Mutational series of a nanobody against an Spx/MgsR family transcriptional regulator

Target, an Spx/MgsR family transcriptional regulator: MSVLFAEYPKCTTCQKAKKWLDAAGVSYEDRHIKEQNPSAEELKKWHQMSRLPLKKFFNTSGLLYKSMGLKDKLPGMSEEEQYALLATDGMLVKRPIVVGDDFVLVGFKEADWEKQLAGQQ

Starting nanobody, numbered sequentially along the chain: QLQLVESGGGLVQAGGSMRLSCAASGFISSLTMGWHRQAPGKQRELVAKIYLEFASYDDSVKGRFTISRDNTKNTVYLQMNSLKVEDTAVYYCAARGLWDVRNRVYWGQGTQVTVSS

The predicted pose of the binder on its target:
Amino acid sequence: MSVLFAEYPKCTTCQKAKKWLDAAGVSYEDRHIKEQNPSAEELKKWHQMSRLPLKKFFNTSGLLYKSMGLKDKLPGMSEEEQYALLATDGMLVKRPIVVGDDFVLVGFKEADWEKQLAGQQ
Amino acid sequence: QLQLVESGGGLVQAGGSMRLSCAASGFISSLTMGWHRQAPGKQRELVAKIYLEFASYDDSVKGRFTISRDNTKNTVYLQMNSLKVEDTAVYYCAARGLWDVRNRVYWGQGTQVTVSS
């Protein structure tokens, strides 16, 4: 089974996640989070599939997130506005993201990735 | 169909300032608005964009250019300060509904900005 792996090649966490995927034998399509950024429609779908709070999809440690003051502004925004905002620039999006047929993993947490991906070969 | 009309271009000396305006024929409050430019012999490049109150800029103009919008006038502005000869280009206004599955981009016809030394 092939999954979507949305990542930023210069991010050290994404590099570790890619190495983990390769070592685990997981088949994936590599998607550049900045050059092939997610659409608002994709982000809505991934958010619903993940069952995570929408905030988890924001790169909260990123310079763009901080410079926009999003910590204080996101609570006043609708989800539709937040999807549209994330879609304006892939550097706002938390990475890496793995999208499978019925699951989404956001951020690299090896234990979570092992539970979801290691038994599906 | 949304129409965009740019104005405010012209000739300016290096170090000078200029403000471009983009008037839209419809509501822009839910759209991502942007400015692109195309210098002679070069590809069109993004300069700045704004969605709601959130703006972002190409590195080459950061700190010198400011994008803003007035939703009651359906107008977007580009304030250009500390202009350089390399800022010479045709500047295009763009509008995009990022929630729209068609991902359609509407373009103005452009306004010439020429920066002389």

All structures, and all judgments of whether a mutation strengthened, weakened or preserved binding, were computed rather than measured.

Design 1. E53D in CDR2 and W99H in CDR3 were tried together, and predicted binding dropped sharply. In the starting nanobody, E53 lay against target K73 and formed a salt bridge with it, while W99 rested on the helical target residues A40, K44, E80 and Y83. The variant could not be placed on the target with confidence, so its contacts were unknown. Aspartate keeps the charge of glutamate with less reach, and histidine offers a smaller, more polar ring than tryptophan. Either change could have caused the loss. The starting design remained the running best.

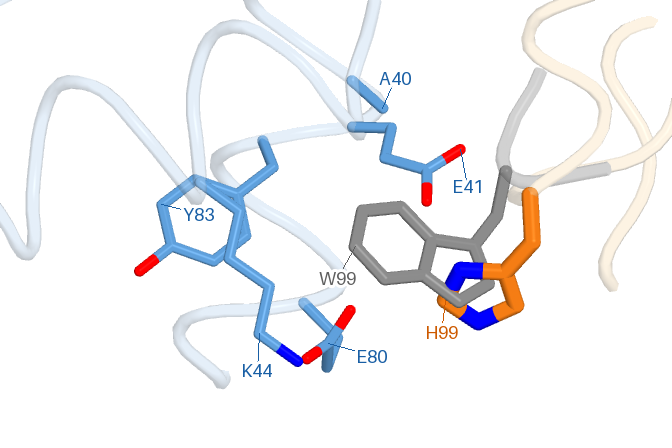
W99H, with the old side chain in gray, the new one in orange, and target residues A40, E41, K44, E80 and Y83 in blue. Dashes in these pictures mark polar contacts in a single prediction; the discussion ignores those that don't recur across predictions.

Design 2. On the prediction for Y51R in CDR2, binding would be much weaker. The tyrosine had covered target A84, L85 and T88, an uncharged patch of helix, and no reliable binding mode emerged with arginine. A flexible, charged side chain was probably a poor substitute for an aromatic ring on this largely nonpolar surface.

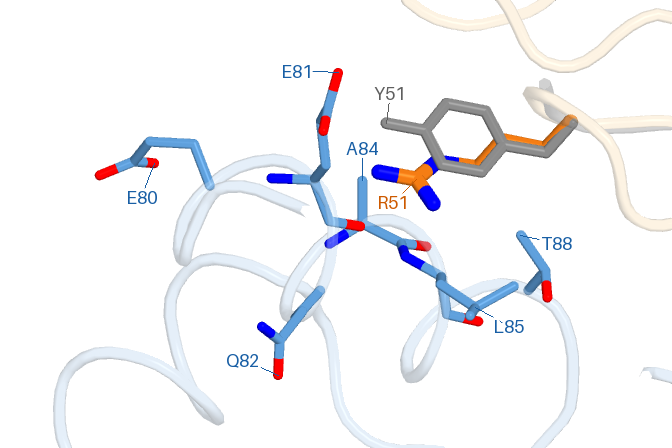
Y51R laid onto the earlier design's pose, with target residues including A84, L85 and T88.

Design 3. A55R in CDR2 and V101I in CDR3 were assessed together, and the verdict was a predicted loss. Both original residues had been marginal to the interface, with A55 grazing target M68 and V101 grazing target E41. The variant's placement was uncertain. A long, charged arginine may have been hard to accommodate in place of alanine, but its effect could not be separated from that of the isoleucine.

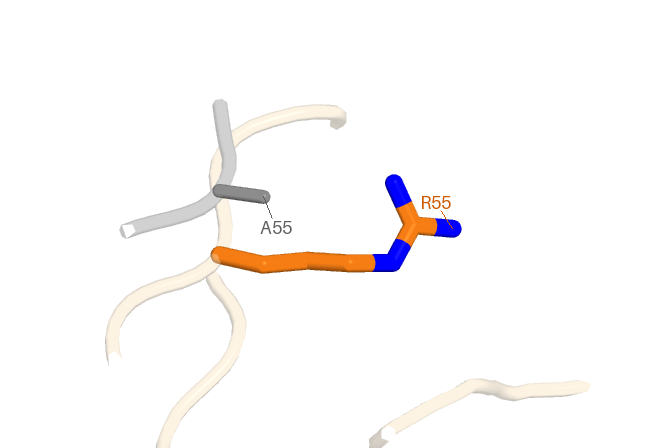
A55R, with no target residue near enough to be drawn.

Design 4. Relative to the running best, Y51R with E53D made the nanobody a far poorer predicted binder. The mutations removed the ring that lay over target A84, L85 and T88 and shortened the acid that paired with target K73. No dependable complex was obtained. Because Y51R had already caused a large loss alone, this result said little about the cost of E53D.

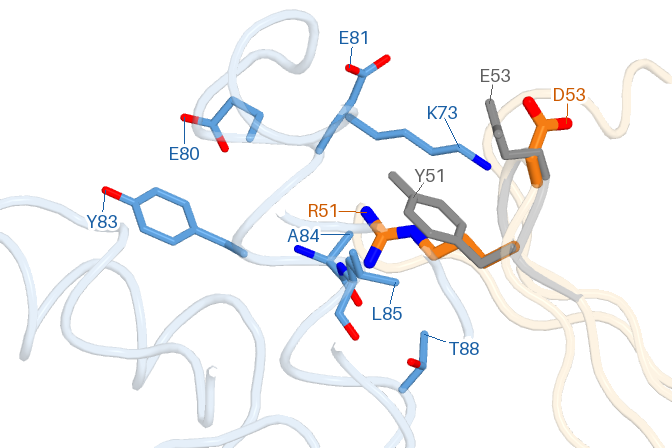
Y51R and E53D laid onto the earlier design's pose, with target residues including K73, A84, L85 and T88.

Design 5. Y51L was tried, and modelled binding fell steeply. Leucine might seem compatible with target A84, L85 and T88, the partners of the original tyrosine, yet the variant could not be positioned reliably. Taken with Y51R, this suggested that avoiding a charge was not enough. The position probably needed something particular to tyrosine, such as the breadth or reach of its flat ring.

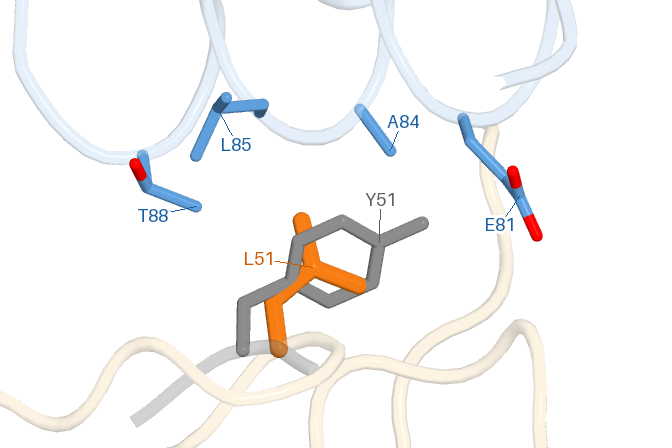
Y51L beside target E81, A84, L85 and T88.

Design 6. A55Y was predicted to make binding weaker. The alanine had made only glancing contact with target M68, and the tyrosine variant gave no trustworthy pose from which to read new contacts. Both designs that enlarged residue 55 had lost ground, which suggested that a small side chain suited this part of CDR2, perhaps for reasons of loop shape.

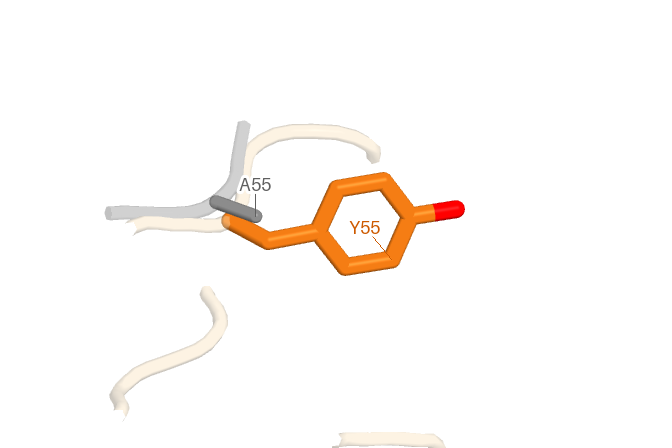
A55Y, with no target residue within drawing distance.

Design 7. S56I in CDR2 was evaluated, and the computed verdict was a gain. The serine had made no consistent contact with the target, whereas the isoleucine settled against target M68, in a helix, and D89, in a loop. The larger, nonpolar side chain probably helped by extending the hydrophobic contact around M68, which binder F54 also touched. This design became the running best, and S56I was carried forward.

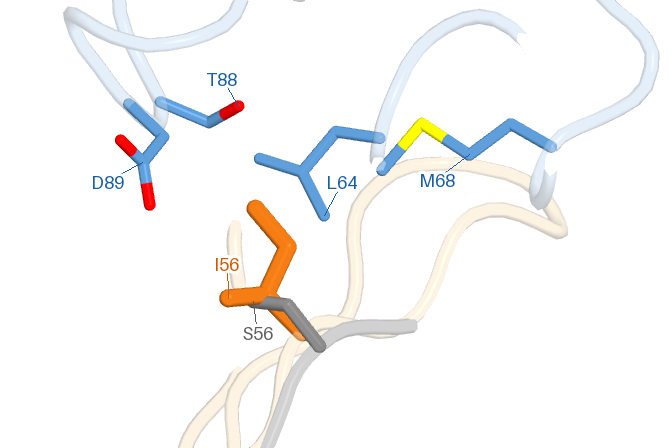
S56I beside target L64, M68, T88 and D89.

Design 8. Compared with the running best, R96K and G97D in CDR3 together gave a better predicted binder. Neither position held a steady contact with the target before or after mutation, but the neighboring binder residue L98 gained one with target A87. The benefit therefore appeared to be indirect. Replacing a glycine restricts the backbone and could have repositioned the loop, although this design did not distinguish between the mutations. Both were carried forward in the new running best.

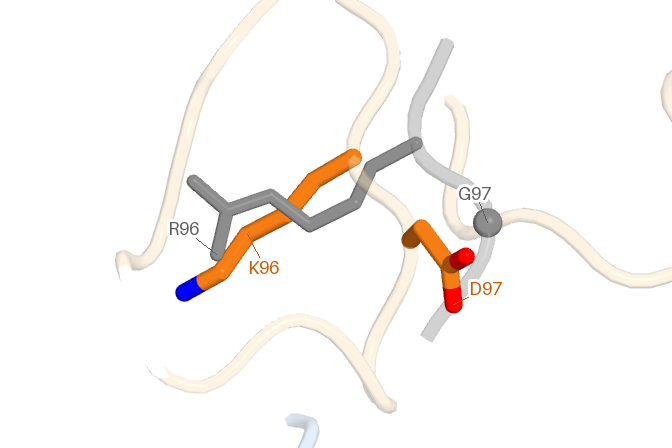
R96K and G97D, with no target residue close enough to appear.

Design 9. V101E was tried, and predicted binding held steady. In the running best, V101 lay against target E41. The glutamate kept that contact while bringing like charges close together. The lack of a clear penalty suggested an exposed site, where water could screen the repulsion. The mutation was not retained.

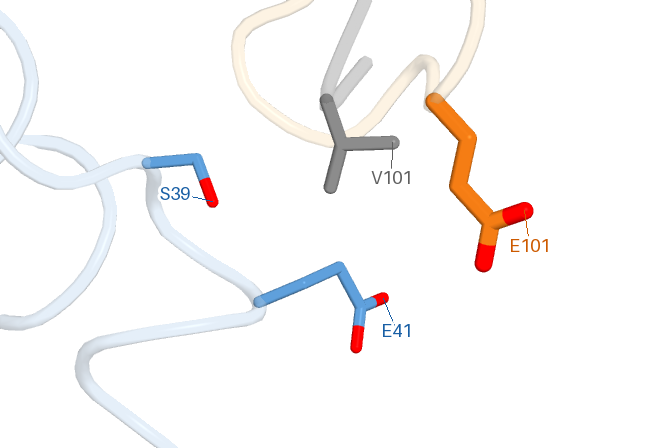
V101E beside target S39 and E41.

Design 10. On the prediction for L31Y in CDR1 with N103G in CDR3, binding would be essentially no different. Neither the old nor the new residues engaged the target consistently, which probably explained why adding a ring at one position and removing a side chain at the other had so little net effect. The running best was unchanged.

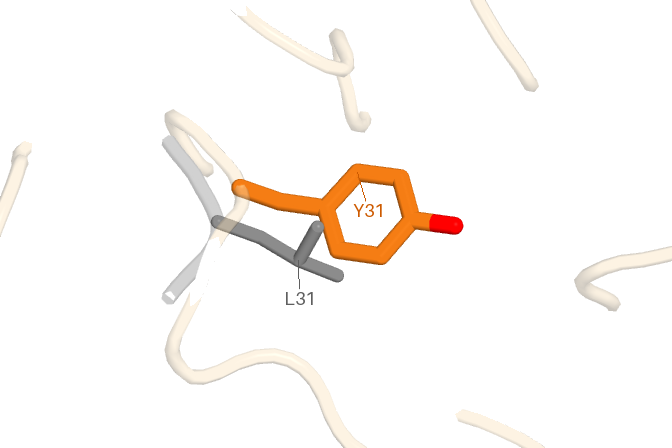
L31Y, with no target residue near enough to be shown.

Design 11. V101R was assessed, and the computed verdict was neutral. Arginine preserved the valine's contact with target E41 and added a salt bridge to it. Nonpolar, acidic and basic residues had thus fared alike, implying that charge mattered little here. Exposed salt bridges often return little more than the cost of shedding water and ordering the side chains. Valine was kept.

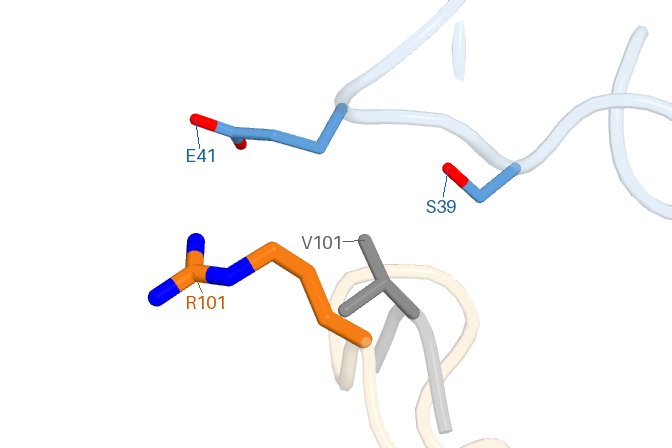
V101R beside target S39 and E41.

Design 12. Relative to the running best, N103G alone gave an equivalent predicted binder. Neither asparagine nor glycine maintained contact with the target. In agreement with design 10, this side chain appeared dispensable, and the mutation was not adopted.

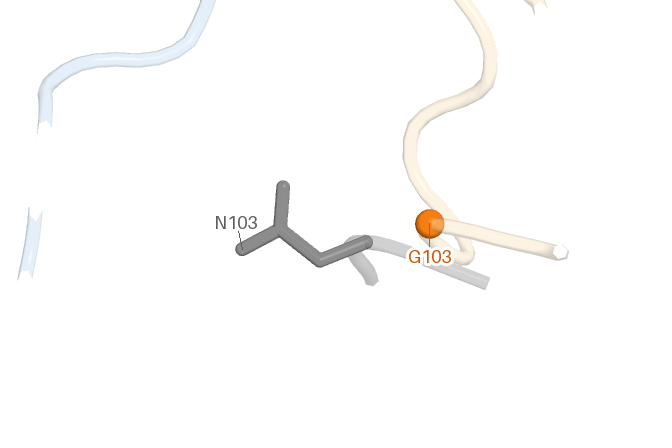
N103G, with no target residue within drawing distance.

Design 13. L52H in CDR2 was tried, and modelled binding declined. The leucine had leaned on the helical target residue E81, while the histidine made no lasting contact. Although glutamate ends in a charge, its methylene groups provide a nonpolar surface, which leucine probably fitted better than a rigid, polar ring did. Leucine was retained.

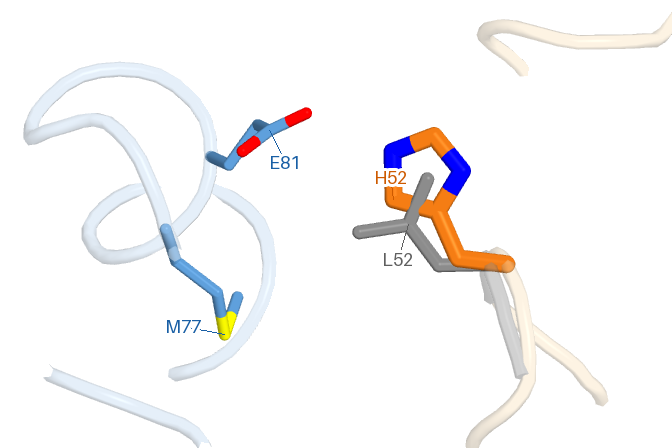
L52H beside target M77 and E81.

Design 14. T32L in CDR1 was predicted to make binding stronger. The threonine had only brushed target T88, whereas the longer leucine packed against it. Binder K49 and Y51 also engaged T88, so the leucine plausibly filled space beside an established part of the interface. T32L was carried forward in the new running best.

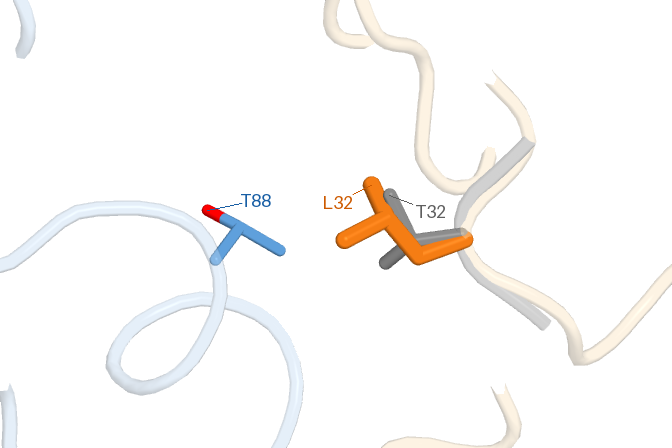
T32L beside target T88.

Design 15. I56V was evaluated, with a neutral predicted result. In the running best, I56 touched target L64 as well as M68 and D89. Valine, shorter by one carbon, kept only the L64 contact. In this background a branched nonpolar residue appeared sufficient, even without reaching M68 or D89. Isoleucine stayed in place.

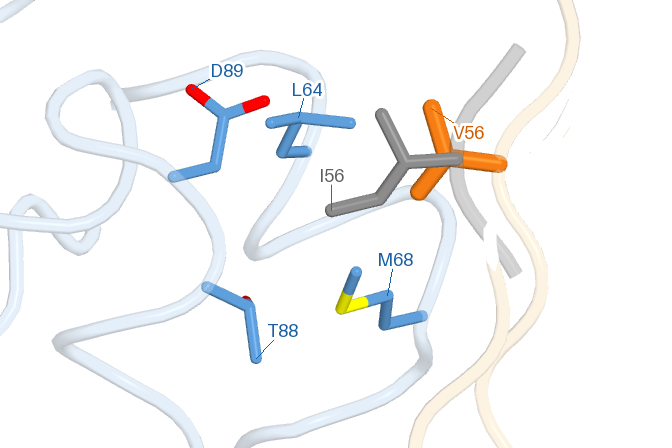
I56V beside target L64, M68, T88 and D89.

Design 16. Against the running best, the reversion K96R gave a comparable predicted binder. The lysine had no stable target contact, while the arginine formed a hydrogen bond to the backbone of target A87. Elsewhere, binder K49 gained packing against target D89 but came near the like charge of target K34. These changes may have been minor or may have offset one another. The tolerance of arginine pointed to G97D as the likelier source of the gain in design 8, although G97D was never tested alone. The reversion was not adopted.

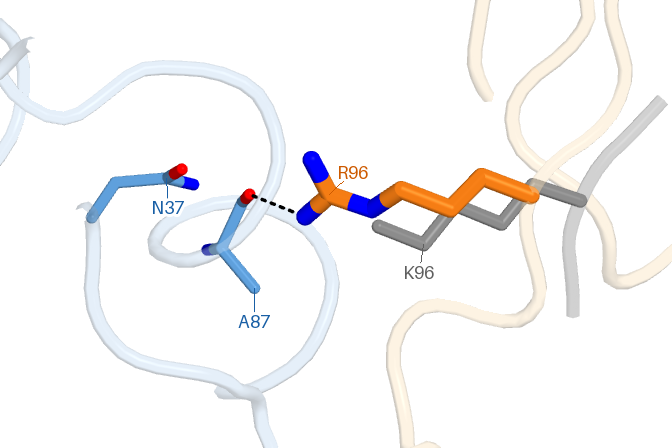
K96R beside target N37 and A87.

The best design overall was design 14, which carried T32L, S56I, R96K and G97D. It was predicted to bind far better than the starting nanobody, and its interface was modelled with confidence.

Final sequence: QLQLVESGGGLVQAGGSMRLSCAASGFISSLLMGWHRQAPGKQRELVAKIYLEFAIYDDSVKGRFTISRDNTKNTVYLQMNSLKVEDTAVYYCAAKDLWDVRNRVYWGQGTQVTVSS

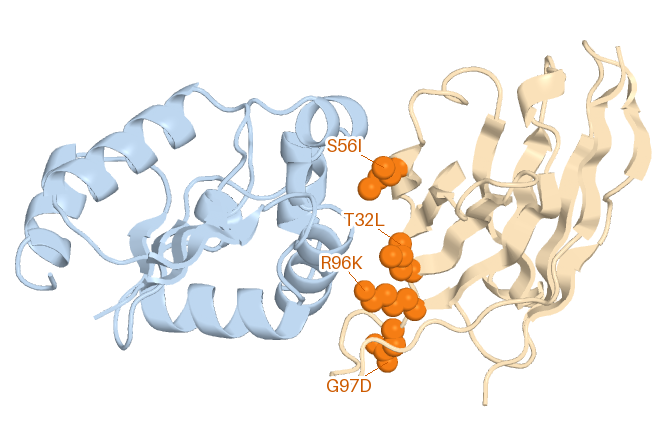
The final complex, with the target in pale blue, the binder in pale orange, and the side chains that differ from the start as orange spheres.

The predictions favored a binder that covered the target's helical surface around A84, L85 and T88 with aromatic and aliphatic side chains. CDR2 carried much of the interface, with a preference for tyrosine at 51, leucine at 52, a small residue at 55, and isoleucine or valine at 56. Binder F54, which was never varied, spanned target M68, L70, K73, M77 and L85. Binder E53 paired with target K73, and binder K49 formed a salt bridge with target D89 and a hydrogen bond to the backbone of T88.

Outside CDR2, the favored arrangement placed binder L32 on target T88, binder L98 on target A84, A87 and T88, and the large ring of binder W99 across target A40, E41, K44, E80 and Y83. Aspartate at binder position 97 possibly supported the CDR3 loop. Positions 96, 101 and 103 tolerated the substitutions tried, and an added salt bridge or hydrogen bond did not ensure a gain. The predictions argued against arginine or leucine at 51, histidine at 52, bulky residues at 55, and the combination of E53D with W99H.